# Mutating a minibinder against a HicB family antitoxin

The target was a type II toxin-antitoxin system HicB family antitoxin from Gammaproteobacteria.

Target sequence: MNYPVMIERDGDAWMAYFPDLPEALTGGDSREEALAEARDALVTAFEFYFESNRPIPLPSAPAAGQELVMVPPNLWGKVLRLNTMIKNTQP

Starting binder sequence: QLITLEEFMDFVKYVIDLYREYGLSKEEMDRLAKQLKIKGVRLIRAASNNKSQRKFAYKVLFVAAAYQRDGDKDDLIDGLAEAYEEIEAVLRQ

A model of the two together, with the target as the first chain:
């Protein structure tokens, strides 16, 4: 499963953010570095969602110019289980 | 421009203390939240493979971005305090 990420220059840094997970933010010294950091940022943001029992938004299709970041398969299983559990406990 | 862990921790503590002692207007907190994001990215750029420093910066970025969406000052400060305590605990080991 892949999440689209936008990589843009902002001042003296390259910023990476996920349209579906606006709190998952990171950056680097180059476009390539920001993209590499984005996987770690995505995984870390999922940990924050898990800790707060918030359902994790599903990925949108990538828009033009957006890169893709793959979710590790074992982590994706946890996302699906959490979202299912929350769905079953709420109207 | 790069930032050290100590400098970033000092800024996070400054924001927490300022809010708790005096309160902050929406405009003041908006400005500080933007600075938190800028400085957090600078720490990530400065950090090599230090997972604890990176997690600290990611959490600060996370709560600052959430604040810019919802305007909840108390949640921002609670999240910053939690992040600060977590990295302090790591440094005491």
């Amino acid at each position: 499963m892949n999440y689209p990420v936008m990589i843009e220059r902002d001042g003296d840094a390259w910023m990476a953010y996920f349209p579906d997970l606006p709190e998952a933010l990171t950056g680097g010294d180059s476009r390539e570095e920001a993209l590499a950091e984005a996987r770690d940022a995505l995984v870390t943001a999922f940990e924050f969602y898990f800790e707060s029992n918030r359902p994790i938004p599903l990925p949108s299709a990538p828009a033009a110019g957006q890169e893709l970041v793959m979710v590790p398969p074992n982590l994706w299983g946890k996302v699906l289980r959490l979202n299912t559990m929350i769905k079953n406990t709420q109207p | 421009q790069l930032i050290t862990l100590e400098e970033f921790m000092d800024f996070v503590k400054y924001v927490i203390d300022l809010y708790r002692e005096y309160g902050l207007s929406k405009e003041e907190m908006d400005r500080l939240a933007k600075q938190l994001k800028i400085k957090g990215v600078r720490l990530i750029r400065a950090a090599s493979n230090n997972k604890s420093q990176r997690k600290f910066a990611y959490k600060v970025l996370f709560v600052a971005a959430a604040y810019q969406r919802d305007g909840d000052k108390d949640d921002l400060i609670d999240g910053l305090a939690e992040a600060y305590e977590e990295i302090e605990a790591v440094l005491r080991q």

Every structure and binding outcome described here was computed rather than measured.

## Design 1: V41→N

The binder's V41, in helix 2, rested against target M15 and G27. Judged against the starting design, V41→N weakened predicted binding. The variant could not be placed reliably on the target, but a polar amide probably suited this nonpolar contact less well. Valine stayed.

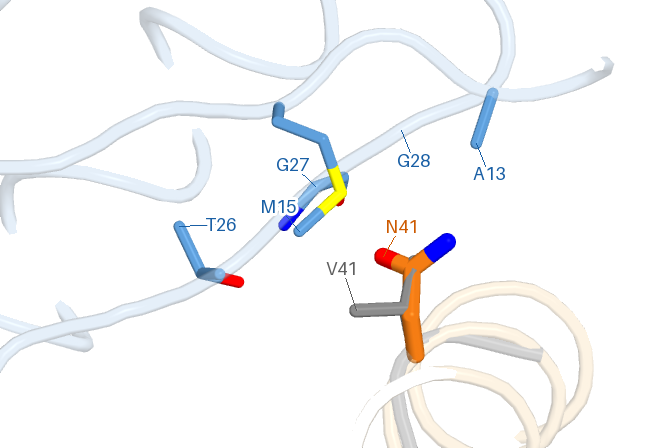
V41→N laid onto the earlier pose, with the old side chain gray, the new one orange, and target A13, M15, T26, G27 and G28 blue. Only one of the repeated predictions is pictured each time, with dashes for its possible hydrogen bonds; only those that persist from model to model count as bonds in the text.

## Design 2: R45→M

In binder helix 2, R45 formed salt bridges with target D12 and D29 and lay against G28. The change to methionine had almost no net effect on predicted binding. M45 touched target A13, G27 and G28, and binder R42 took over the bridge to D12, although binder Y58 lost its hydrogen bond to target E37. Gains and losses apparently balanced, and R45 was retained.

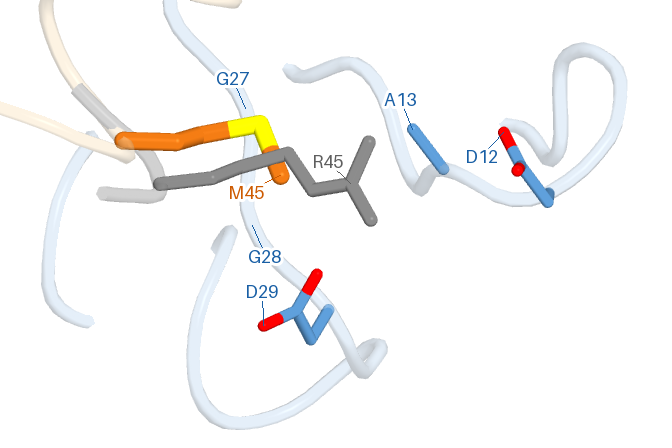
R45→M beside target D12, A13, G27, G28 and D29.

## Design 3: A65→I

The binder's A65, in helix 3, only grazed target P22 and E23. In the predictions, A65→I fell far short of the best design so far and was dropped. No dependable bound structure emerged. A lightly touching alanine can mark a tight space, and isoleucine may have been too bulky for this one.

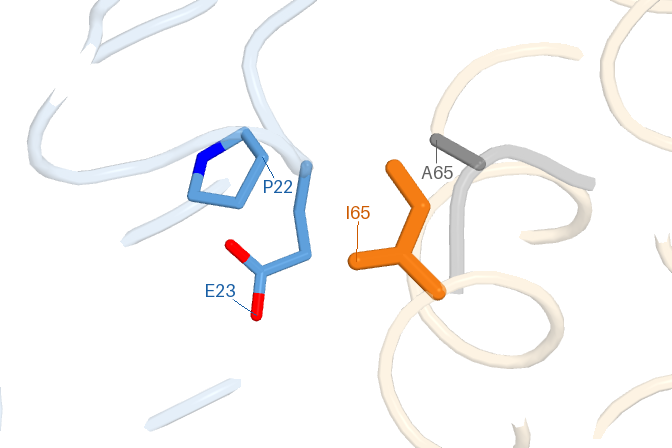
A65→I near target P22 and E23.

## Design 4: Q1→R and A65→V

Binder Q1, in the N-terminal loop, made a backbone hydrogen bond with target D12, while A65 sat at the edge of target P22 and E23. The double mutant's modelled interaction lost much of its strength, and its placement was uncertain. Crowding at position 65 would agree with the isoleucine result, but the effect of Q1→R could not be separated. Neither mutation was kept.

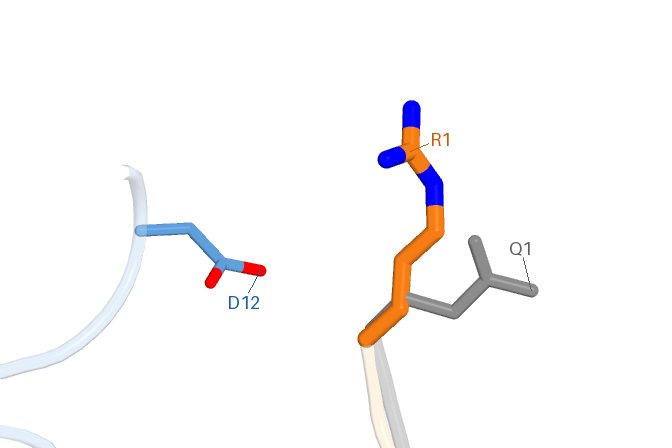
Q1→R laid onto the earlier pose, with target D12.

## Design 5: F62→L

From binder helix 3, F62 nestled among target E23, A45, F48 and Y49. In this binder, F62→L sharply reduced predicted binding and left no trustworthy pose. Leucine is also hydrophobic, so the loss suggested that this partly aromatic site needed the size or flat face of the ring. F62 stayed.

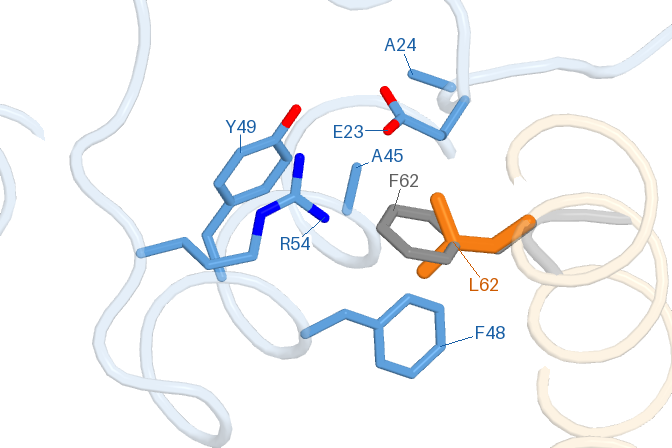
F62→L laid onto the earlier pose, among target E23, A24, A45, F48, Y49 and R54.

## Design 6: V41→R

This mutation put arginine in place of the binder valine touching target M15 and G27. Compared with the best design so far, V41→R gave greatly diminished predicted binding. Its contacts could not be assigned with confidence. As with asparagine, polarity was a likely problem, here compounded by length and charge, and the mutation was discarded.

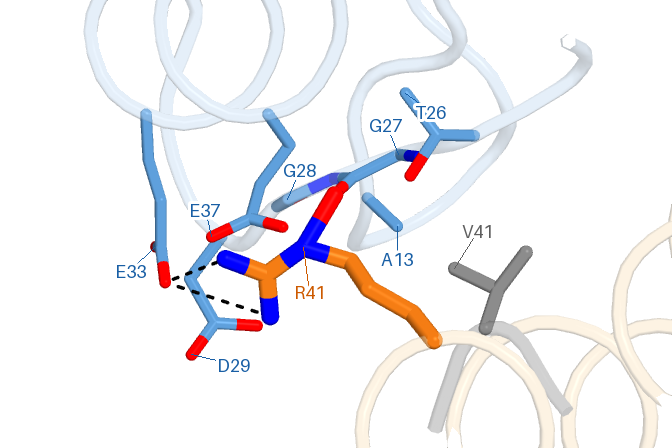
V41→R with target A13, T26, G27, G28, D29, E33 and E37.

## Design 7: R54→A

The binder's R54, in helix 3, formed salt bridges with target E37 and D40. It was cut back to alanine, and a large impairment of predicted binding followed. The bound arrangement became uncertain, plausibly because these acidic residues had lost their positive partner. Alanine was not adopted.

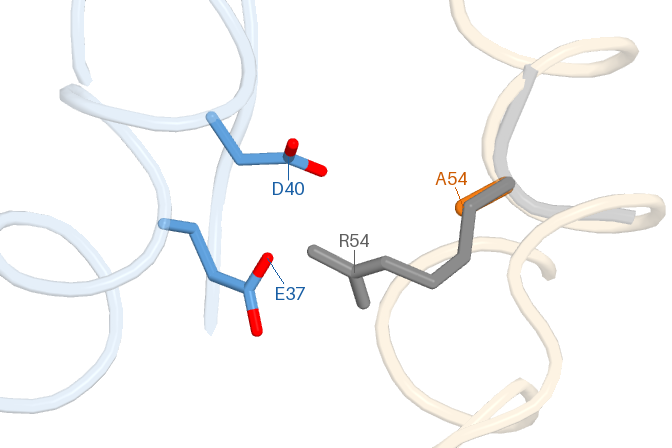
Binder R54→A laid onto the earlier pose, with target E37 and D40.

## Design 8: K55→R

K55, in binder helix 3, made only glancing contact with target E47 and F48. The K55→R variant was predicted to outperform the best design so far and was carried forward. R55 formed salt bridges with target E47 and E51 and leaned on F48, while binder Q1 lost its bond to target D12. Since the charge was unchanged, arginine's longer reach and broad guanidinium group probably made the difference.

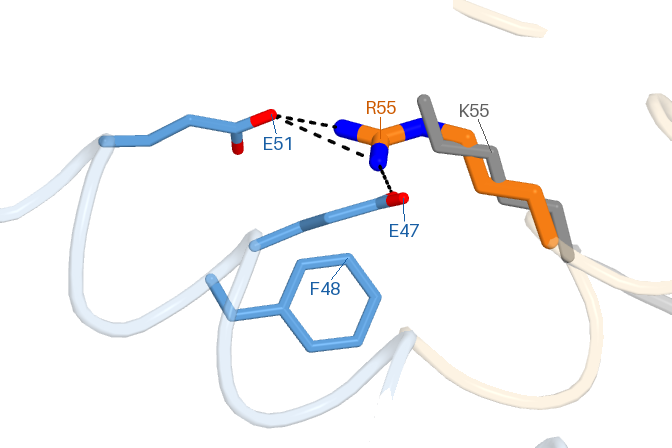
K55→R beside target E47, F48 and E51.

## Design 9: L61→I

The binder's L61, in helix 3, lay against target L25. With L61→I, the computed interaction gained strength, and the mutation was kept. I61 still touched target L25, and binder V41 now reached it too, though binder R69 no longer rested on target P22. Moving the side chain's branch closer to the backbone may have allowed a snugger fit around L25.

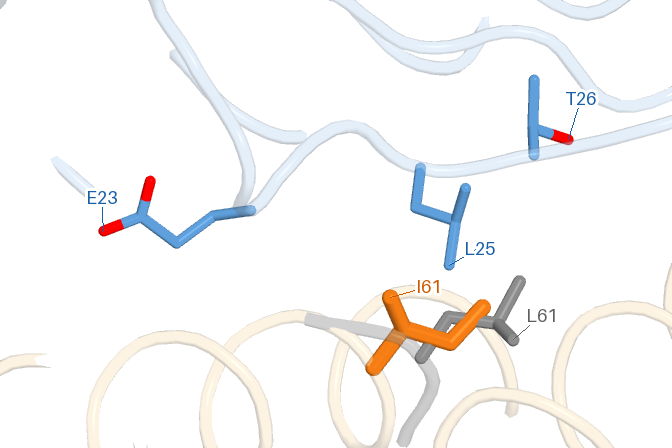
L61→I with target E23, L25 and T26.

## Design 10: R54→K and A65→G

In binder helix 3, R54 paired with target E37 and D40, and A65 by now pressed against target E23. Together, R54→K and A65→G boosted predicted binding, and both were carried forward.

K54 bridged only to target E37, and G65 scarcely met P22 and E23. Binder K37 gained a hydrogen bond to the backbone of target P22, and binder F62 reached target R54. Binder Y58 gained a hydrogen bond to target T26 but gave up packing against D40 and F48. Glycine may have let the helix settle closer while lysine preserved the charge, although neither mutation was tested alone.

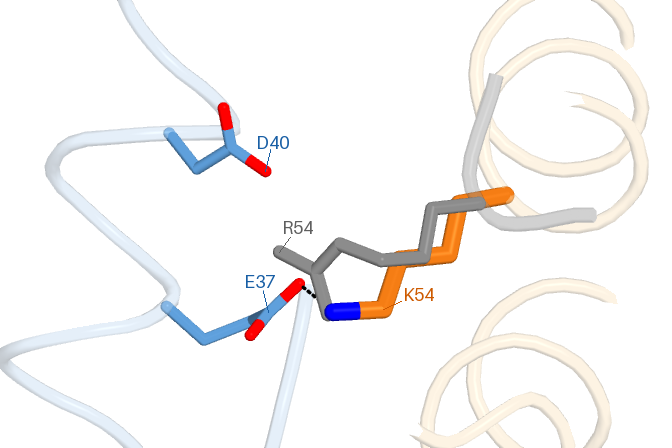
Binder R54→K beside target E37 and D40.

## Design 11: S48→K

S48, in a binder loop, had no consistent contact with the target. Set against the best design so far, S48→K left predicted binding about the same. K48 only brushed target D29, and binder K54 gained a salt bridge to target D40. These contacts brought no evident benefit, perhaps because exposed charges are already well satisfied by water. Serine stayed.

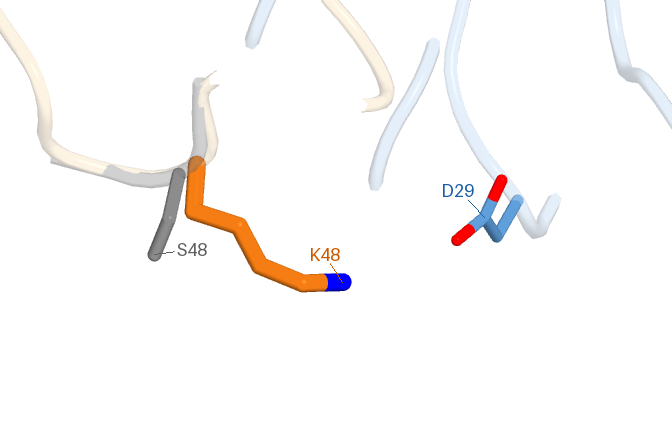
S48→K near target D29.

## Design 12: K37→I

From binder helix 2, K37 hydrogen-bonded to the backbone of target P22 and lay along L25. Replacing it with isoleucine severely impaired predicted binding. I37 still touched L25, but its side chain could not donate a hydrogen bond. Binder V41 lost contact with target L25, and binder R45 with target G27. Binder Y58 lost its bond to target T26 while regaining packing against D40. Lysine, which was retained, probably helped to seat this whole region.

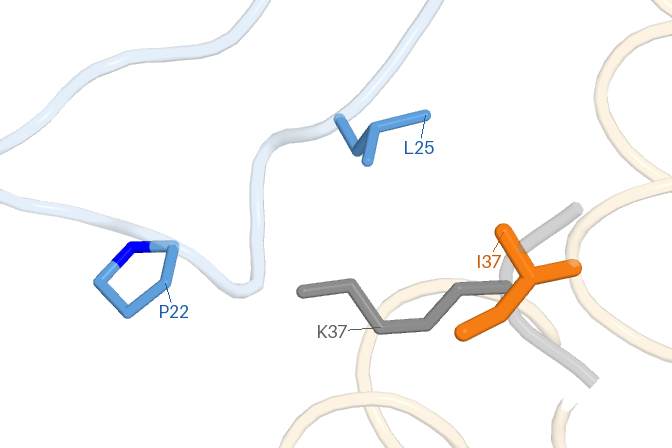
K37→I with target P22 and L25.

## Design 13: A66→V

The binder's A66, in helix 3, lightly touched target E23 and R54. In predicted binding, A66→V underperformed the best design so far and was set aside. V66 packed against both residues, and binder Y58 met target F48. However, binder R45, Y58 and F62 lost their respective contacts with target G27, T26 and R54. The added bulk seemed to buy local packing at the expense of the wider fit.

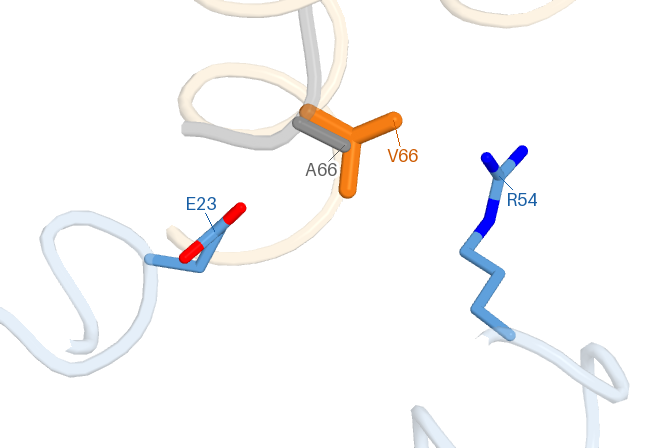
A66→V beside target E23 and R54.

## Design 14: V41→I and F62→A

Binder V41 touched target M15, L25 and T26, while binder F62 sat among target E23, A45, F48, Y49 and R54. The modelled interaction of the double mutant was far weaker than that of the best design so far, with no reliable pose. Losing the ring was the likelier cause, given the F62→L result, but V41→I was not tested separately. Both were dropped.

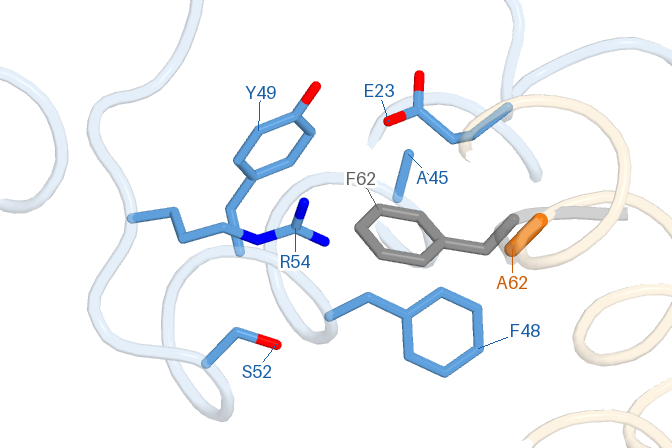
F62→A among target E23, A45, F48, Y49, S52 and R54.

## Design 15: K59→I

K59, in binder helix 3, rested on target F48. Here, K59→I reduced predicted binding. I59 kept that contact and binder Y58 joined it, but binder R55 lost its hold on target E47, F48 and E51. The branched side chain may have displaced the arginine one helical turn away, and K59 was retained.

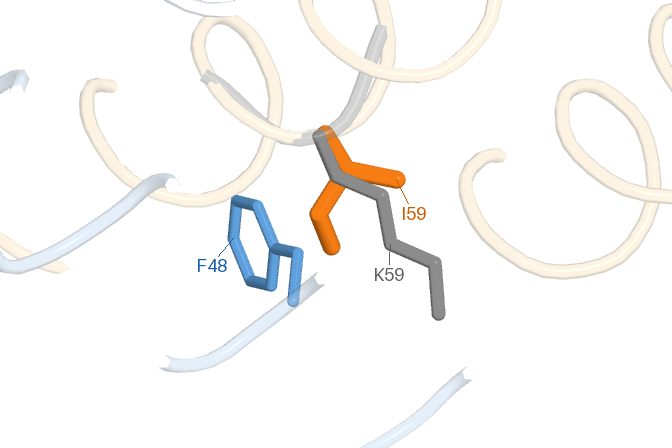
K59→I beside target F48.

## Design 16: V63→W

The binder's V63, in helix 3, made no lasting contact with the target. Judged against the best design so far, V63→W improved predicted binding and was carried forward. W63 lay against target S52 and R54, and binder K59 gained a salt bridge to target E51. The large indole ring probably spanned a gap that valine could not cross.

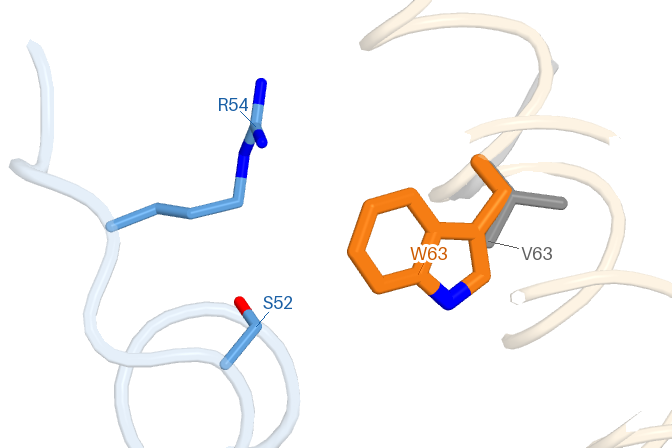
V63→W with target S52 and R54.

## Design 17: I61→H

In binder helix 3, I61 made a hydrophobic contact with target L25. The change to histidine brought a steep fall in predicted binding. H61 hydrogen-bonded to the L25 backbone, while binder K59 lost its bridge to target E51 and binder F62 lost contact with target A45. The polar bond apparently could not replace the packing that leucine or isoleucine supplied. I61 stayed.

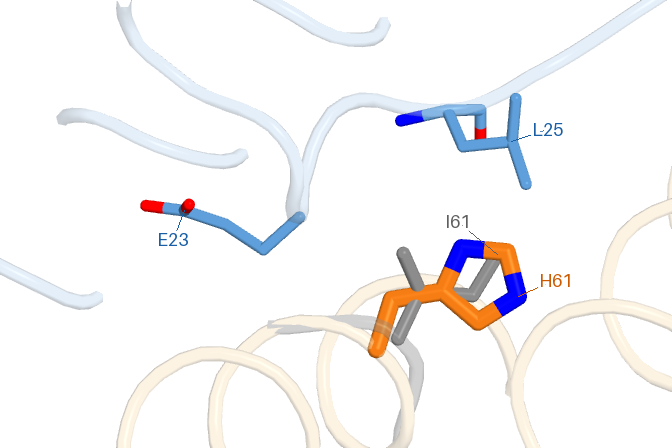
I61→H near target E23 and L25.

## Design 18: I44→R

I44, in binder helix 2, skimmed target L25, T26 and E37. The I44→R variant roughly matched the best design so far in predicted binding and was not adopted. R44 formed a salt bridge with target E37 as binder K54 lost its own, suggesting a simple exchange of partners. Binder R69 also gained contact with target P57. Binder R55 lost its bridge to target E47, and binder Q1 lost its bond to target D12, which had re-formed in the meantime.

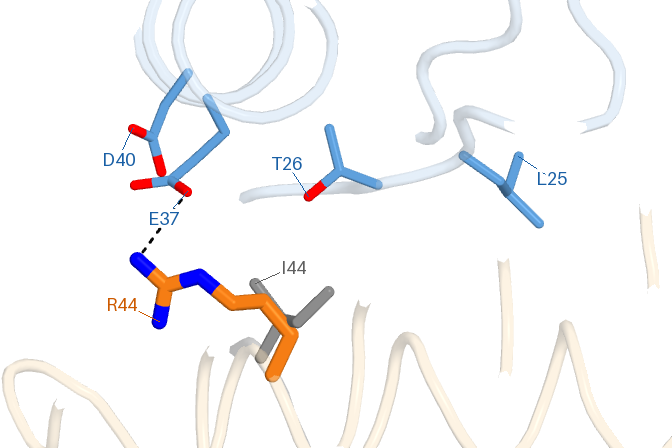
I44→R with target L25, T26, E37 and D40.

## The final design: R54→K, K55→R, L61→I, V63→W and A65→G

Design 16 was the best overall, with a confidently modelled interface and far better predicted binding than the starting design.

Final binder sequence: QLITLEEFMDFVKYVIDLYREYGLSKEEMDRLAKQLKIKGVRLIRAASNNKSQKRFAYKVIFWAGAYQRDGDKDDLIDGLAEAYEEIEAVLRQ

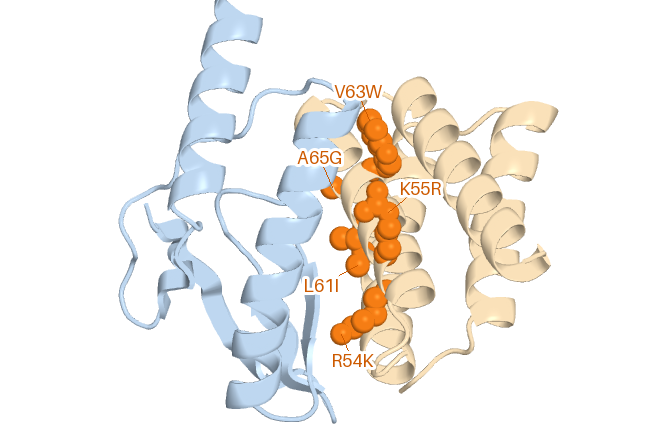
The whole final complex, with the target pale blue, the binder pale orange and the side chains that differ from the start as orange spheres.

## What this target wants from a binder

The predictions favored a hydrophobic center supplied by binder helices 2 and 3. Phenylalanine at position 62 fitted against target A45, F48 and Y49, while isoleucine at 61 and valine at 41 shared target L25. Tryptophan at 63 extended the packing to target S52 and R54.

Around this center, they favored positive side chains with specific partners: binder K37 for the backbone of target P22, a basic residue at binder position 54 for target E37, and binder R55 and K59 for the patch formed by target E47, F48 and E51. Binder R45 paired with target D12 and D29 but tolerated methionine. Other contacts were never probed by mutation, including those of binder Y58 with target T26 and E37, binder R69 with target E23, and binder D70 and D75 with target R54.

The predictions also favored small residues at binder positions 65 and 66, facing target E23. They disfavored polar replacements at 41 and 61, loss of the ring at 62, alanine at 54, and isoleucine in place of lysine at 37 or 59. Extra positive charge at 44 or 48 brought no predicted gain, which suggested that where a charge sat mattered more than how much charge the binder carried.